Researcher: The target is the addiction module toxin RelE from the Parcubacteria group, possibly a single domain of it, and the binder is a nanobody.

Target sequence: MASVKWSGSALQDLEKLDKVIGKRIVEKVGWLEQNFFDIVPERLHRDLRDLYKLRVGDYRAVYSVNQGLIIIEKVGHRRDIYK

Starting design: EVQLVESGGGLVQPGGSLRLSCAASGFTLSDSDVIGWVRRAPGKGEELVARLILIVDATSYADSVKGRFTISADISKNTAYLQMNSLRVEDTAVYYCAKQSMDNFSTRFNADYWGQGTLVTVSS

Predicted starting complex, target first:
């Protein structure tokens, strides 16, 4: 089972979101932790080899992976996540 | 010194209620904290009965206590709570308050700090 950490930046992003949306994102990250080795991570961008995205409705959690450690780097609306 | 101090345990009859408190000292509870209540009954190991993720106000409960237990926190009092209703004999255990930081979040609840525990005995 993978491990998850939240970066300070990701926690600030999460704090700014509506609580209902934030809860859904945290729940999906929990799902990612439990299922990471059974899925194919979706890259954030073809040129960003170390970054992946987790889809939660219109929102995204951007993460990196290092030997089973998942680091949530950024959270935001799909239109804002590449900025 | 960072401490979590549980209180509110005791002897109660089946069907009764208790409210456990977990006072934080040496630090201030913040939105980046995750609070958990873990119980240990003889012969049964540890069970995470309730968890509160403060930053999103998200709660989760063990199936064994869903609908009967409620976790909450009062930041102004630096205290978390576990309301236990409709208590059963199988709820008898030592209950520990525990804290995890969101930056080390895990579904397995790897707490950074633990209290010393408070005994809850449910018996007629």
């Amino acid at each position: 089972m993978a491990s998850v950490k939240w970066s300070g930046s990701a926690l600030q992003d999460l704090e700014k979101l509506d609580k209902v949306i934030g809860k859904r994102i945290v729940e999906k990250v929990g799902w990612l932790e439990q299922n990471f080795f059974d899925i194919v991570p979706e890259r954030l961008h073809r040129d960003l080899r170390d970054l992946y995205k987790l889809r939660v409705g219109d929102y995204r959690a951007v993460y990196s992976v290092n030997q089973g450690l998942i680091i949530i780097e950024k959270v935001g609306h799909r239109r804002d996540i590449y900025k | 010194e960072v401490q979590l101090v549980e209180s509110g345990g005791g002897l109660v009859q089946p069907g009764g209620s208790l409210r456990l408190s977990c006072a934080a000292s040496g630090f201030t509870l913040s939105d980046s904290d995750v609070i958990g209540w873990v119980r240990r009954a003889p012969g049964k190991g540890e069970e995470l009965v309730a968890r509160l993720i403060l930053i999103v106000d998200a709660t989760s409960y063990a199936d064994s206590v869903k609908g009967r237990f409620t976790i909450s926190a009062d930041i102004s009092k630096n205290t978390a709570y576990l309301q236990m209703n409709s208590l059963r004999v199988e709820d008898t255990a030592v209950y520990y308050c525990a804290k995890q930081s969101m930056d080390n979040f895990s579904t397995r609840f790897n707490a950074d700090y633990w209290g010393q525990g408070t005994l809850v005995t449910v018996s007629s």

How does this design sit on the target?

Modeller: Every structure and binding effect here is a computer prediction rather than a measurement. Numbering runs sequentially along each chain, with no antibody scheme.

In the binder's CDR2, I55 rests against the target's L11, L14 and E15 and makes a backbone hydrogen bond to K19. Binder V56 nestles among target L14, G22, K23 and V26, and binder A58 lies against K23. In CDR3, M102 covers target W6, L11 and V26, while D103 pairs its backbone with that of W6, on a strand. The binder's S106 and T107 hydrogen bond to target E33, with T107 also touching G30 and Q34, and binder R108 reaches target M1. In CDR1, D31 sits near the target's similarly charged E15.

Researcher: What happens with D103A and N104Y in CDR3?

Modeller: This design outperforms the start by a wide margin in silico, and both mutations carry forward. A103 keeps the backbone bond to target W6, which needs no particular side chain. Where N104 only grazed target V4 and K5, Y104 lies against K5. An aromatic ring suits the long carbon stretch of a lysine, but either mutation could be behind the gain.

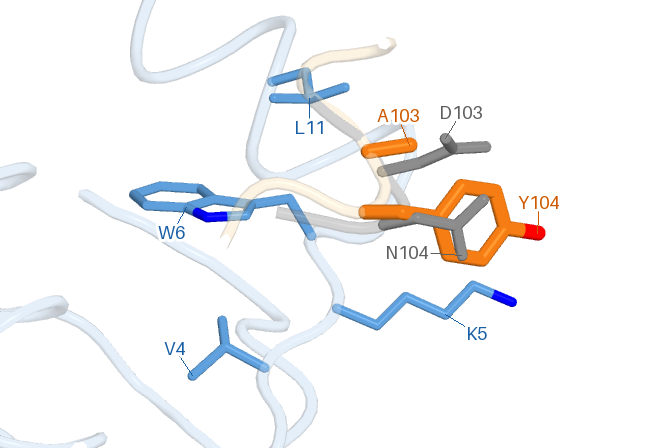
D103A and N104Y beside target V4, K5, W6 and L11, with old side chains in gray, new ones in orange and target residues in blue. Dashes in these pictures mark polar contacts in a single prediction; the description keeps to bonds found in a majority of the models.

Researcher: From there, what about V56I with A103S?

Modeller: It is expected to be a much weaker binder, so neither is kept. I56 has the same target neighbours as valine, and S103 retains the backbone bond. However, binder I55 loses target L14, and binder M102 loses V26. The larger isoleucine may push the surfaces apart, though the serine could contribute.

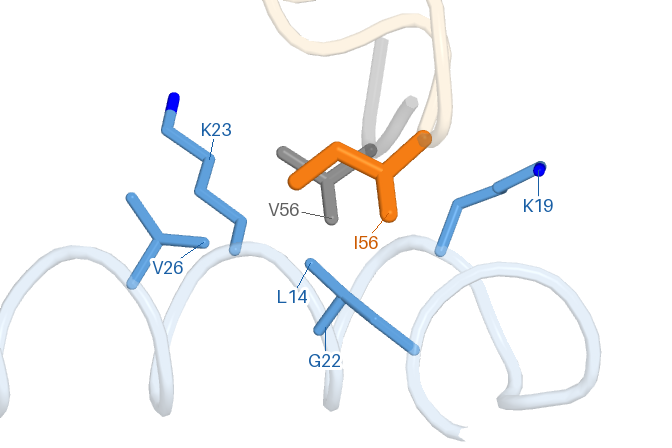
V56I among target L14, K19, G22, K23 and V26.

Researcher: How does I53T in CDR2 fare?

Modeller: It falls far below the best design so far in silico. Both side chains merely brush target V26, and elsewhere binder R108 loses target M1. These contacts don't explain so large a drop. Isoleucine may help support the shape of the loop, and it stays.

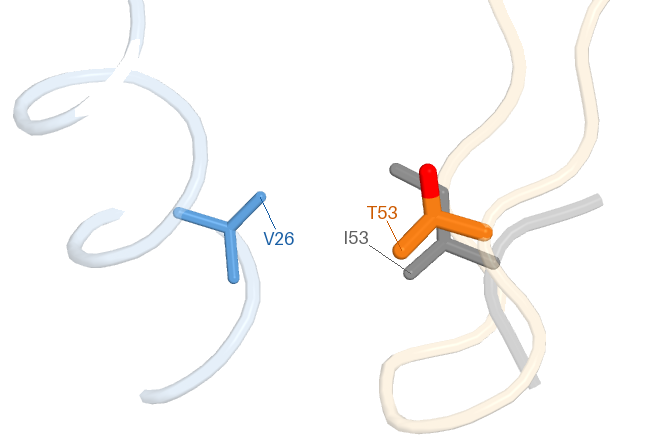
I53T next to target V26.

Researcher: And A103Y together with R108I?

Modeller: The pair underperforms heavily in silico. Beforehand, A103 bonds to the backbone of target W6 and R108 touches target M1. Afterwards the binder cannot be placed reliably, so there are no new contacts to interpret or to tell the mutations apart.

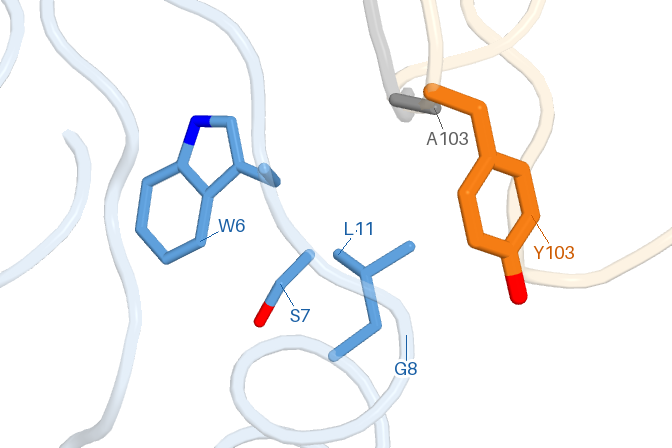
A103Y with target W6, S7, G8 and L11.

Researcher: What does D31Y do in CDR1?

Modeller: It is expected to give a stronger binder and becomes the best design so far. Aspartate held a negative charge near target E15, whereas tyrosine rests on L11 and E15. Relief of that repulsion is a plausible cause, perhaps helped by the packing. CDR3 adjusts too: F105 gains a backbone hydrogen bond to target W6, and S106 settles against target V4. Meanwhile T107 gives up its backbone bond to target E33 and its contact with Q34, and R108 leaves M1.

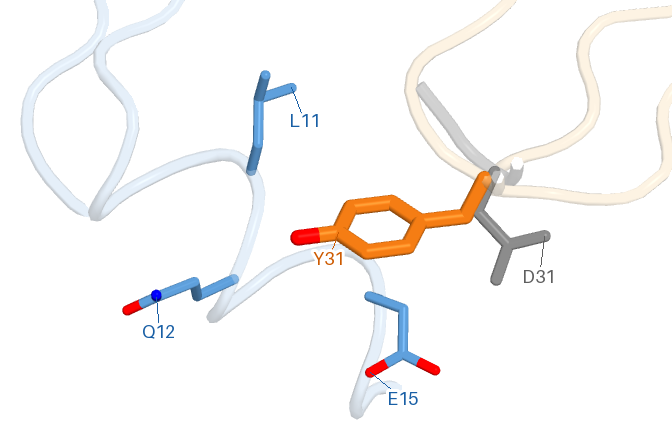
D31Y beside target L11, Q12 and E15.

Researcher: With Y31 in place, what about A58T?

Modeller: Predicted binding is essentially unchanged, and alanine stays. Threonine leans on target K23 just as alanine does, so its extra bulk seems to be tolerated without adding anything useful.

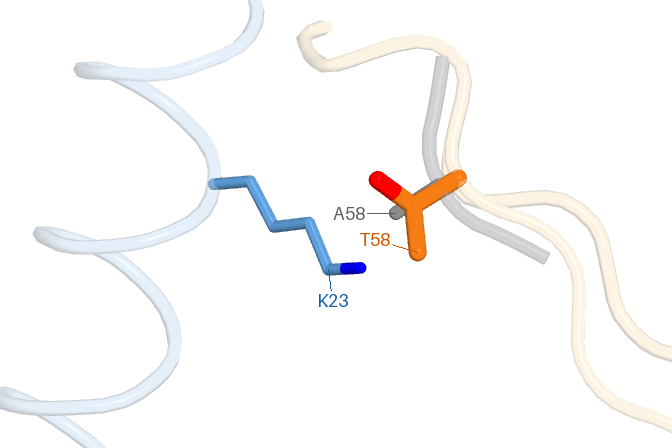
A58T next to target K23.

Researcher: How about combining Y31N and S106K?

Modeller: A much weaker binder is expected. N31 replaces the tyrosine's packing with a hydrogen bond to target E15. S106 sat against target V4 and E33 and hydrogen bonded to E33, but K106 hardly reaches S3 or E33. Binder F105 loses its bond to W6, although T107 recovers its earlier contacts with E33 and Q34. Lysine might look attractive near a glutamate, yet it may be too long here. The pairing leaves that uncertain.

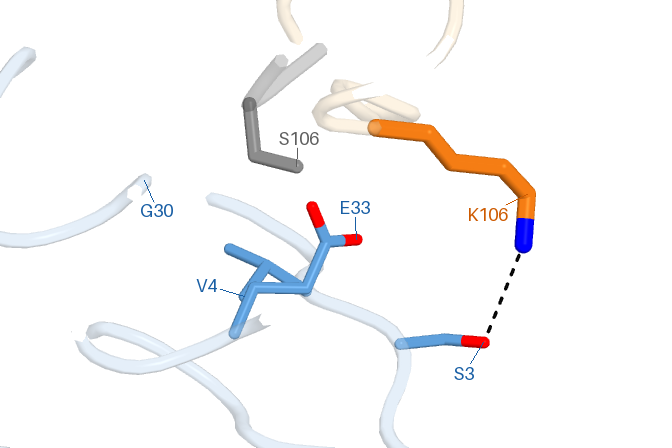
S106K with target S3, V4, G30 and E33.

Researcher: What comes of D57Y with T107M?

Modeller: In silico, it badly underperforms the best design so far. D57 skimmed target K23, and Y57 finds no lasting contact. M107 touches target G30 and Q34 and makes a backbone bond to E33, but lacks threonine's hydroxyl for the side-chain bond. The binder also loses F105's bond to W6 and S106's contact with V4. The missing hydroxyl is one possible cause, though neither mutation is seen alone.

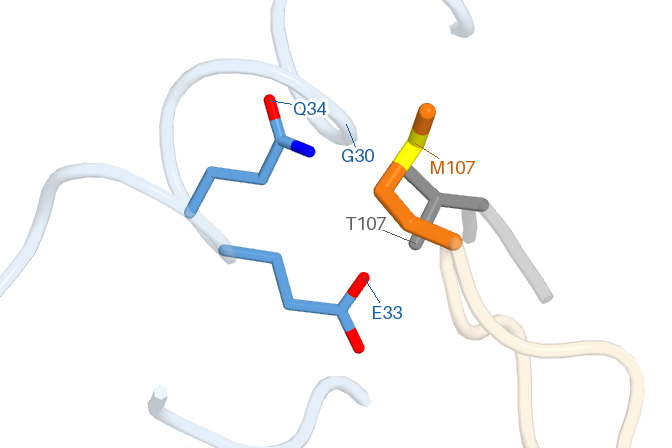
T107M beside target G30, E33 and Q34.

Researcher: And S106R by itself?

Modeller: That design is expected to bind far more weakly. Arginine hydrogen bonds to target S3, abandoning serine's contacts with V4 and E33. Binder Y31 loses E15 and F105 loses W6, while T107 regains its backbone bond to E33 and its contact with Q34. Here the cost belongs to position 106, suggesting that a short hydroxyl side chain fits better than a long cationic one.

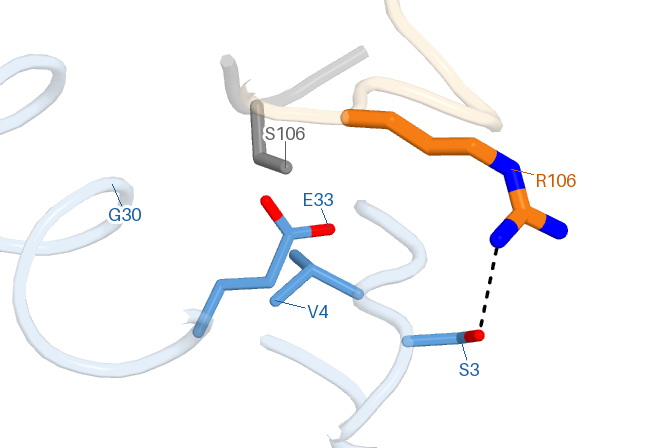
S106R with target S3, V4, G30 and E33.

Researcher: What if the mutations are Y31S and A103S?

Modeller: The design roughly ties with the best so far in silico, so Y31 and A103 remain. S31 hydrogen bonds to target E15 in place of the ring's packing, and S103 keeps the backbone bond to W6. Binder T107 gains bonds to E33 and Q34, while F105 loses W6 and S106 loses V4. Position 31 apparently needs no ring. The tie also points towards V56I in the earlier V56I and A103S pair, though the backgrounds differ.

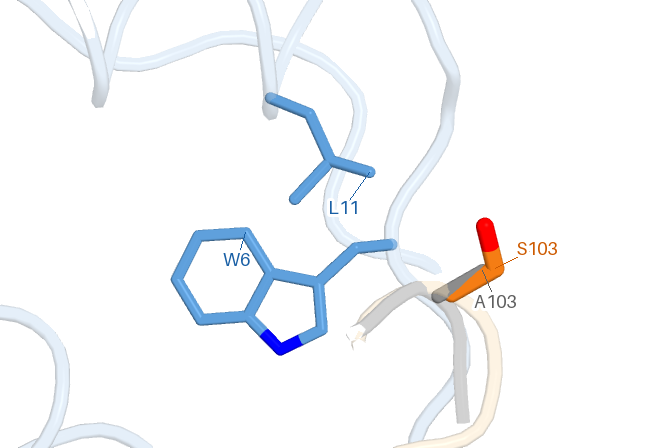
A103S near target W6 and L11.

Researcher: How does V56Q with A103R compare?

Modeller: It underperforms by a large margin in silico, with no trustworthy bound arrangement. V56 occupied the largely nonpolar patch formed by target L14, G22, K23 and V26, and A103 paired with W6. Polar glutamine may suit that patch poorly, but the arginine could also be responsible.

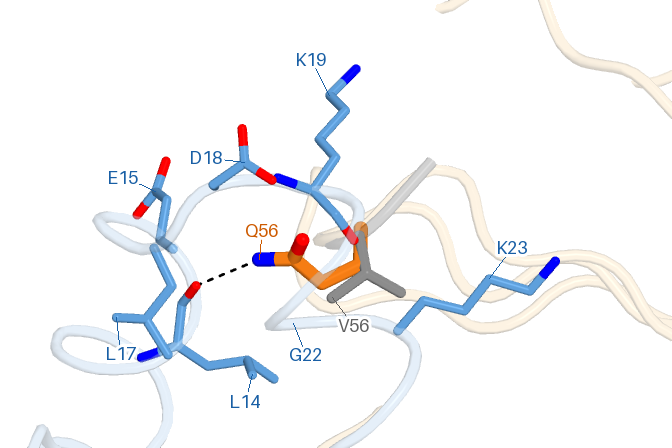
V56Q among target L14, E15, K19, G22 and K23.

Researcher: What about M102I and S106W in CDR3?

Modeller: Predicted binding drops sharply. Methionine spanned target W6, L11 and V26, whereas the shorter, branched isoleucine reaches only L11. W106 lies on target S3, without serine's contacts to V4 and E33, and binder F105 loses its bond to W6. Both mutations remove interactions, so either could account for the drop.

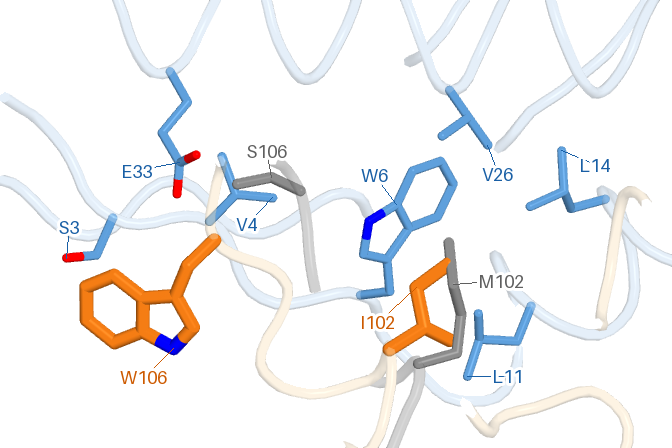
S106W and M102I with target S3, V4, W6, L11, V26 and E33.

Researcher: And I55K with D57E in CDR2?

Modeller: This is expected to be a far weaker binder, and its placement is too uncertain to read contacts from. I55 covered target L11, L14 and E15 and made a backbone bond to K19, while D57 scarcely met K23. Putting a charge against the leucines may be costly, but that is an inference from the old contacts alone.

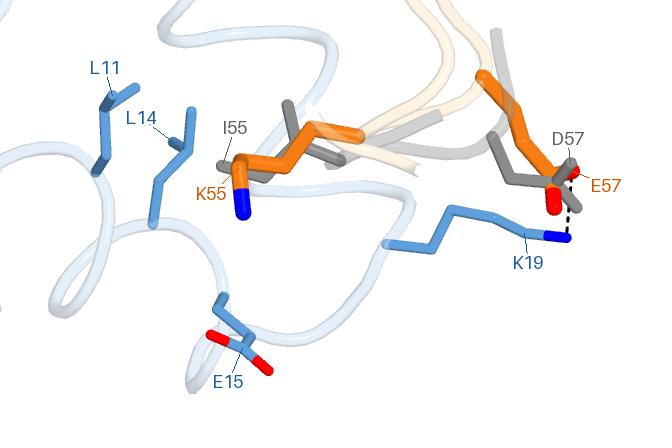
I55K and D57E near target L11, L14, E15 and K19.

Researcher: What is the effect of A58S?

Modeller: It underperforms the best design so far in silico. Serine still touches target K23. In CDR3, F105 loses its bond to target W6 and S106 leaves V4, while T107 engages E33 and Q34 more. Since threonine is tolerated, a hydroxyl alone is unlikely to be the problem. The position may prefer a methyl group, which alanine and threonine both offer.

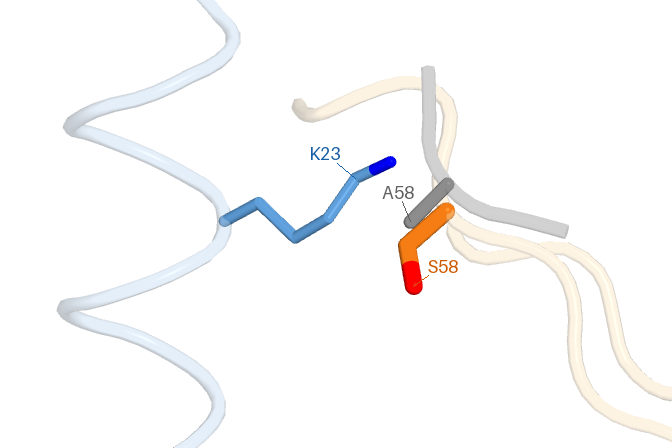
A58S next to target K23.

Researcher: How do V56I and M102G do together?

Modeller: They underperform severely in silico, and no dependable complex emerges. Glycine removes the side chain that covered target W6, L11 and V26 and may loosen CDR3, while isoleucine adds bulk where valine met L14 and G22. Their effects cannot be separated.

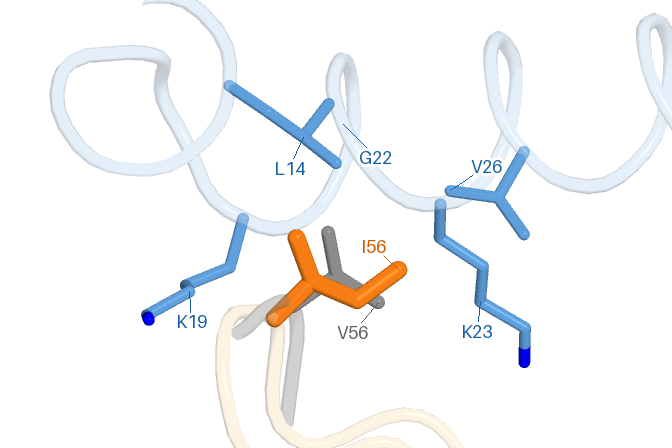
V56I with target L14, K19, G22, K23 and V26.

Researcher: What about Y31S paired with A103Q?

Modeller: The result is expected to be a stronger binder, and both mutations carry forward. S31 exchanges tyrosine's packing for a hydrogen bond to target E15. Q103 preserves the backbone bond to W6 and also lies along target K5, which alanine did not. The Y31S and A103S design only tied and differs just at 103, so glutamine appears better than serine there, plausibly through its reach to K5.

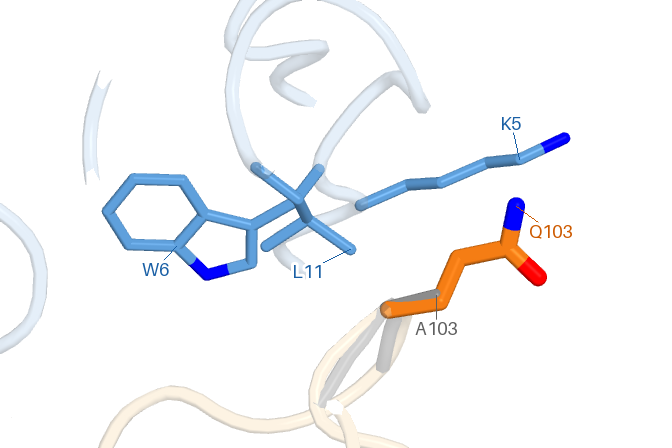
A103Q beside target K5, W6 and L11.

Researcher: On that design, what do V56K and Y104F do?

Modeller: They give much weaker predicted binding. K56 hydrogen bonds to the backbone of target L14, E15 and L17 but loses valine's contact with V26. F104 only grazes target V4, whereas tyrosine rested on K5. Binder I53 now meets V26 and D57 forms a salt bridge with K19, but I55 loses its bond to K19, A58 leaves K23 and Q103 leaves K5. The new polar bonds apparently fail to repay the disturbed fit, though neither mutation can be singled out.

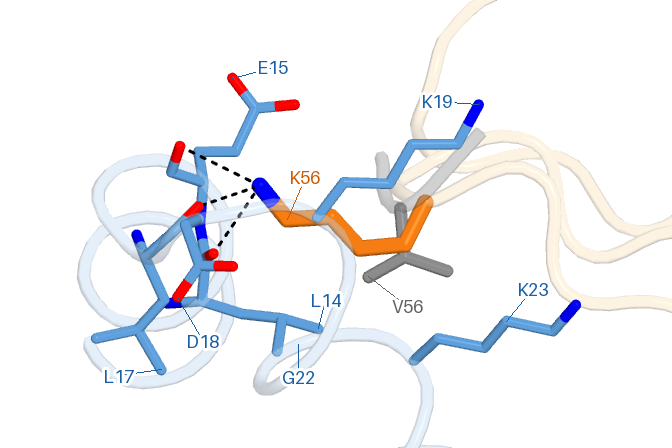
V56K among target L14, E15, L17, K19, G22 and K23.

Researcher: And F105V with S106H?

Modeller: This design trails the best so far by a long way in silico. V105 lacks the backbone bond to target W6 and just skims V4 and K5. H106 makes only glancing contact with target S3, V4 and E33, losing serine's hydrogen bond. The backbone pairing with W6 moves from binder Q103 to M102, as Q103 loses K5 and M102 loses V26. That suggests the mutations together shift CDR3 along the strand.

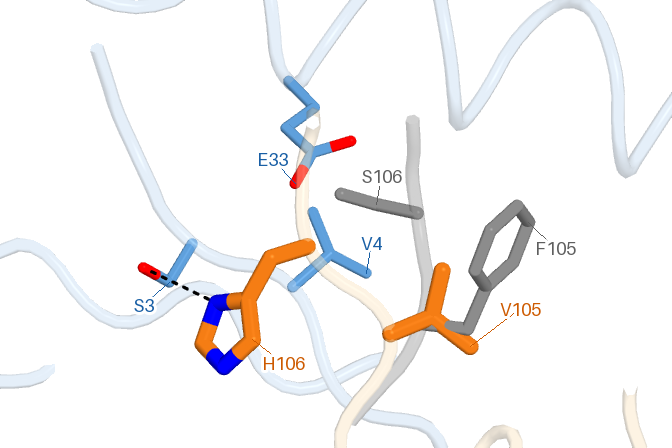
S106H and F105V near target S3, V4 and E33, with the old binder laid onto the new pose.

Researcher: Which design is best overall?

Modeller: The one carrying D31S, D103Q and N104Y relative to the start. It is expected to be a much stronger binder than the starting design, and its interface is predicted with confidence.

Final design: EVQLVESGGGLVQPGGSLRLSCAASGFTLSSSDVIGWVRRAPGKGEELVARLILIVDATSYADSVKGRFTISADISKNTAYLQMNSLRVEDTAVYYCAKQSMQYFSTRFNADYWGQGTLVTVSS

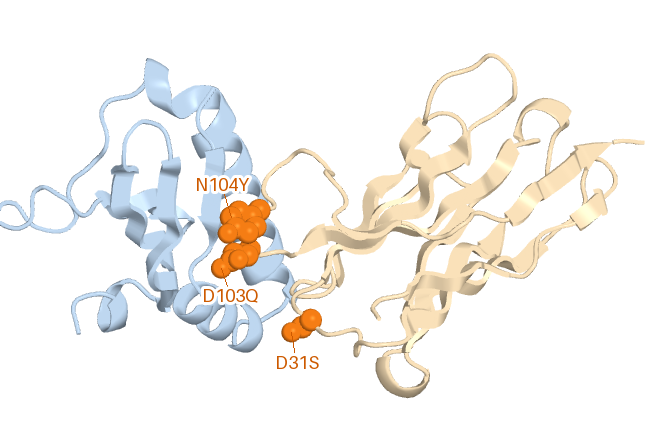
The whole final complex, with the target in pale blue, the binder in pale orange and the side chains that differ from the start as orange spheres.

Researcher: So what does this target want from a binder?

Modeller: The predictions favor nonpolar side chains against its helices: binder I55 on L11 and L14, V56 between L14 and V26, and M102 stretching across W6, L11 and V26. They also favor keeping I53 despite its slight contact, and alanine or threonine over serine at 58.

Along the target's strand, they favor backbone bonds from binder positions 103 and 105 to W6, with Q103 and Y104 against K5. Near the target's glutamates, neutral hydroxyl side chains do well: serine or tyrosine at 31 by E15, and S106 and T107 by E33.

They argue against an acid at 31 and large side chains at 106. Designs that replace binder I55, V56, M102 or T107 also fare poorly, although that evidence comes entirely from paired mutations.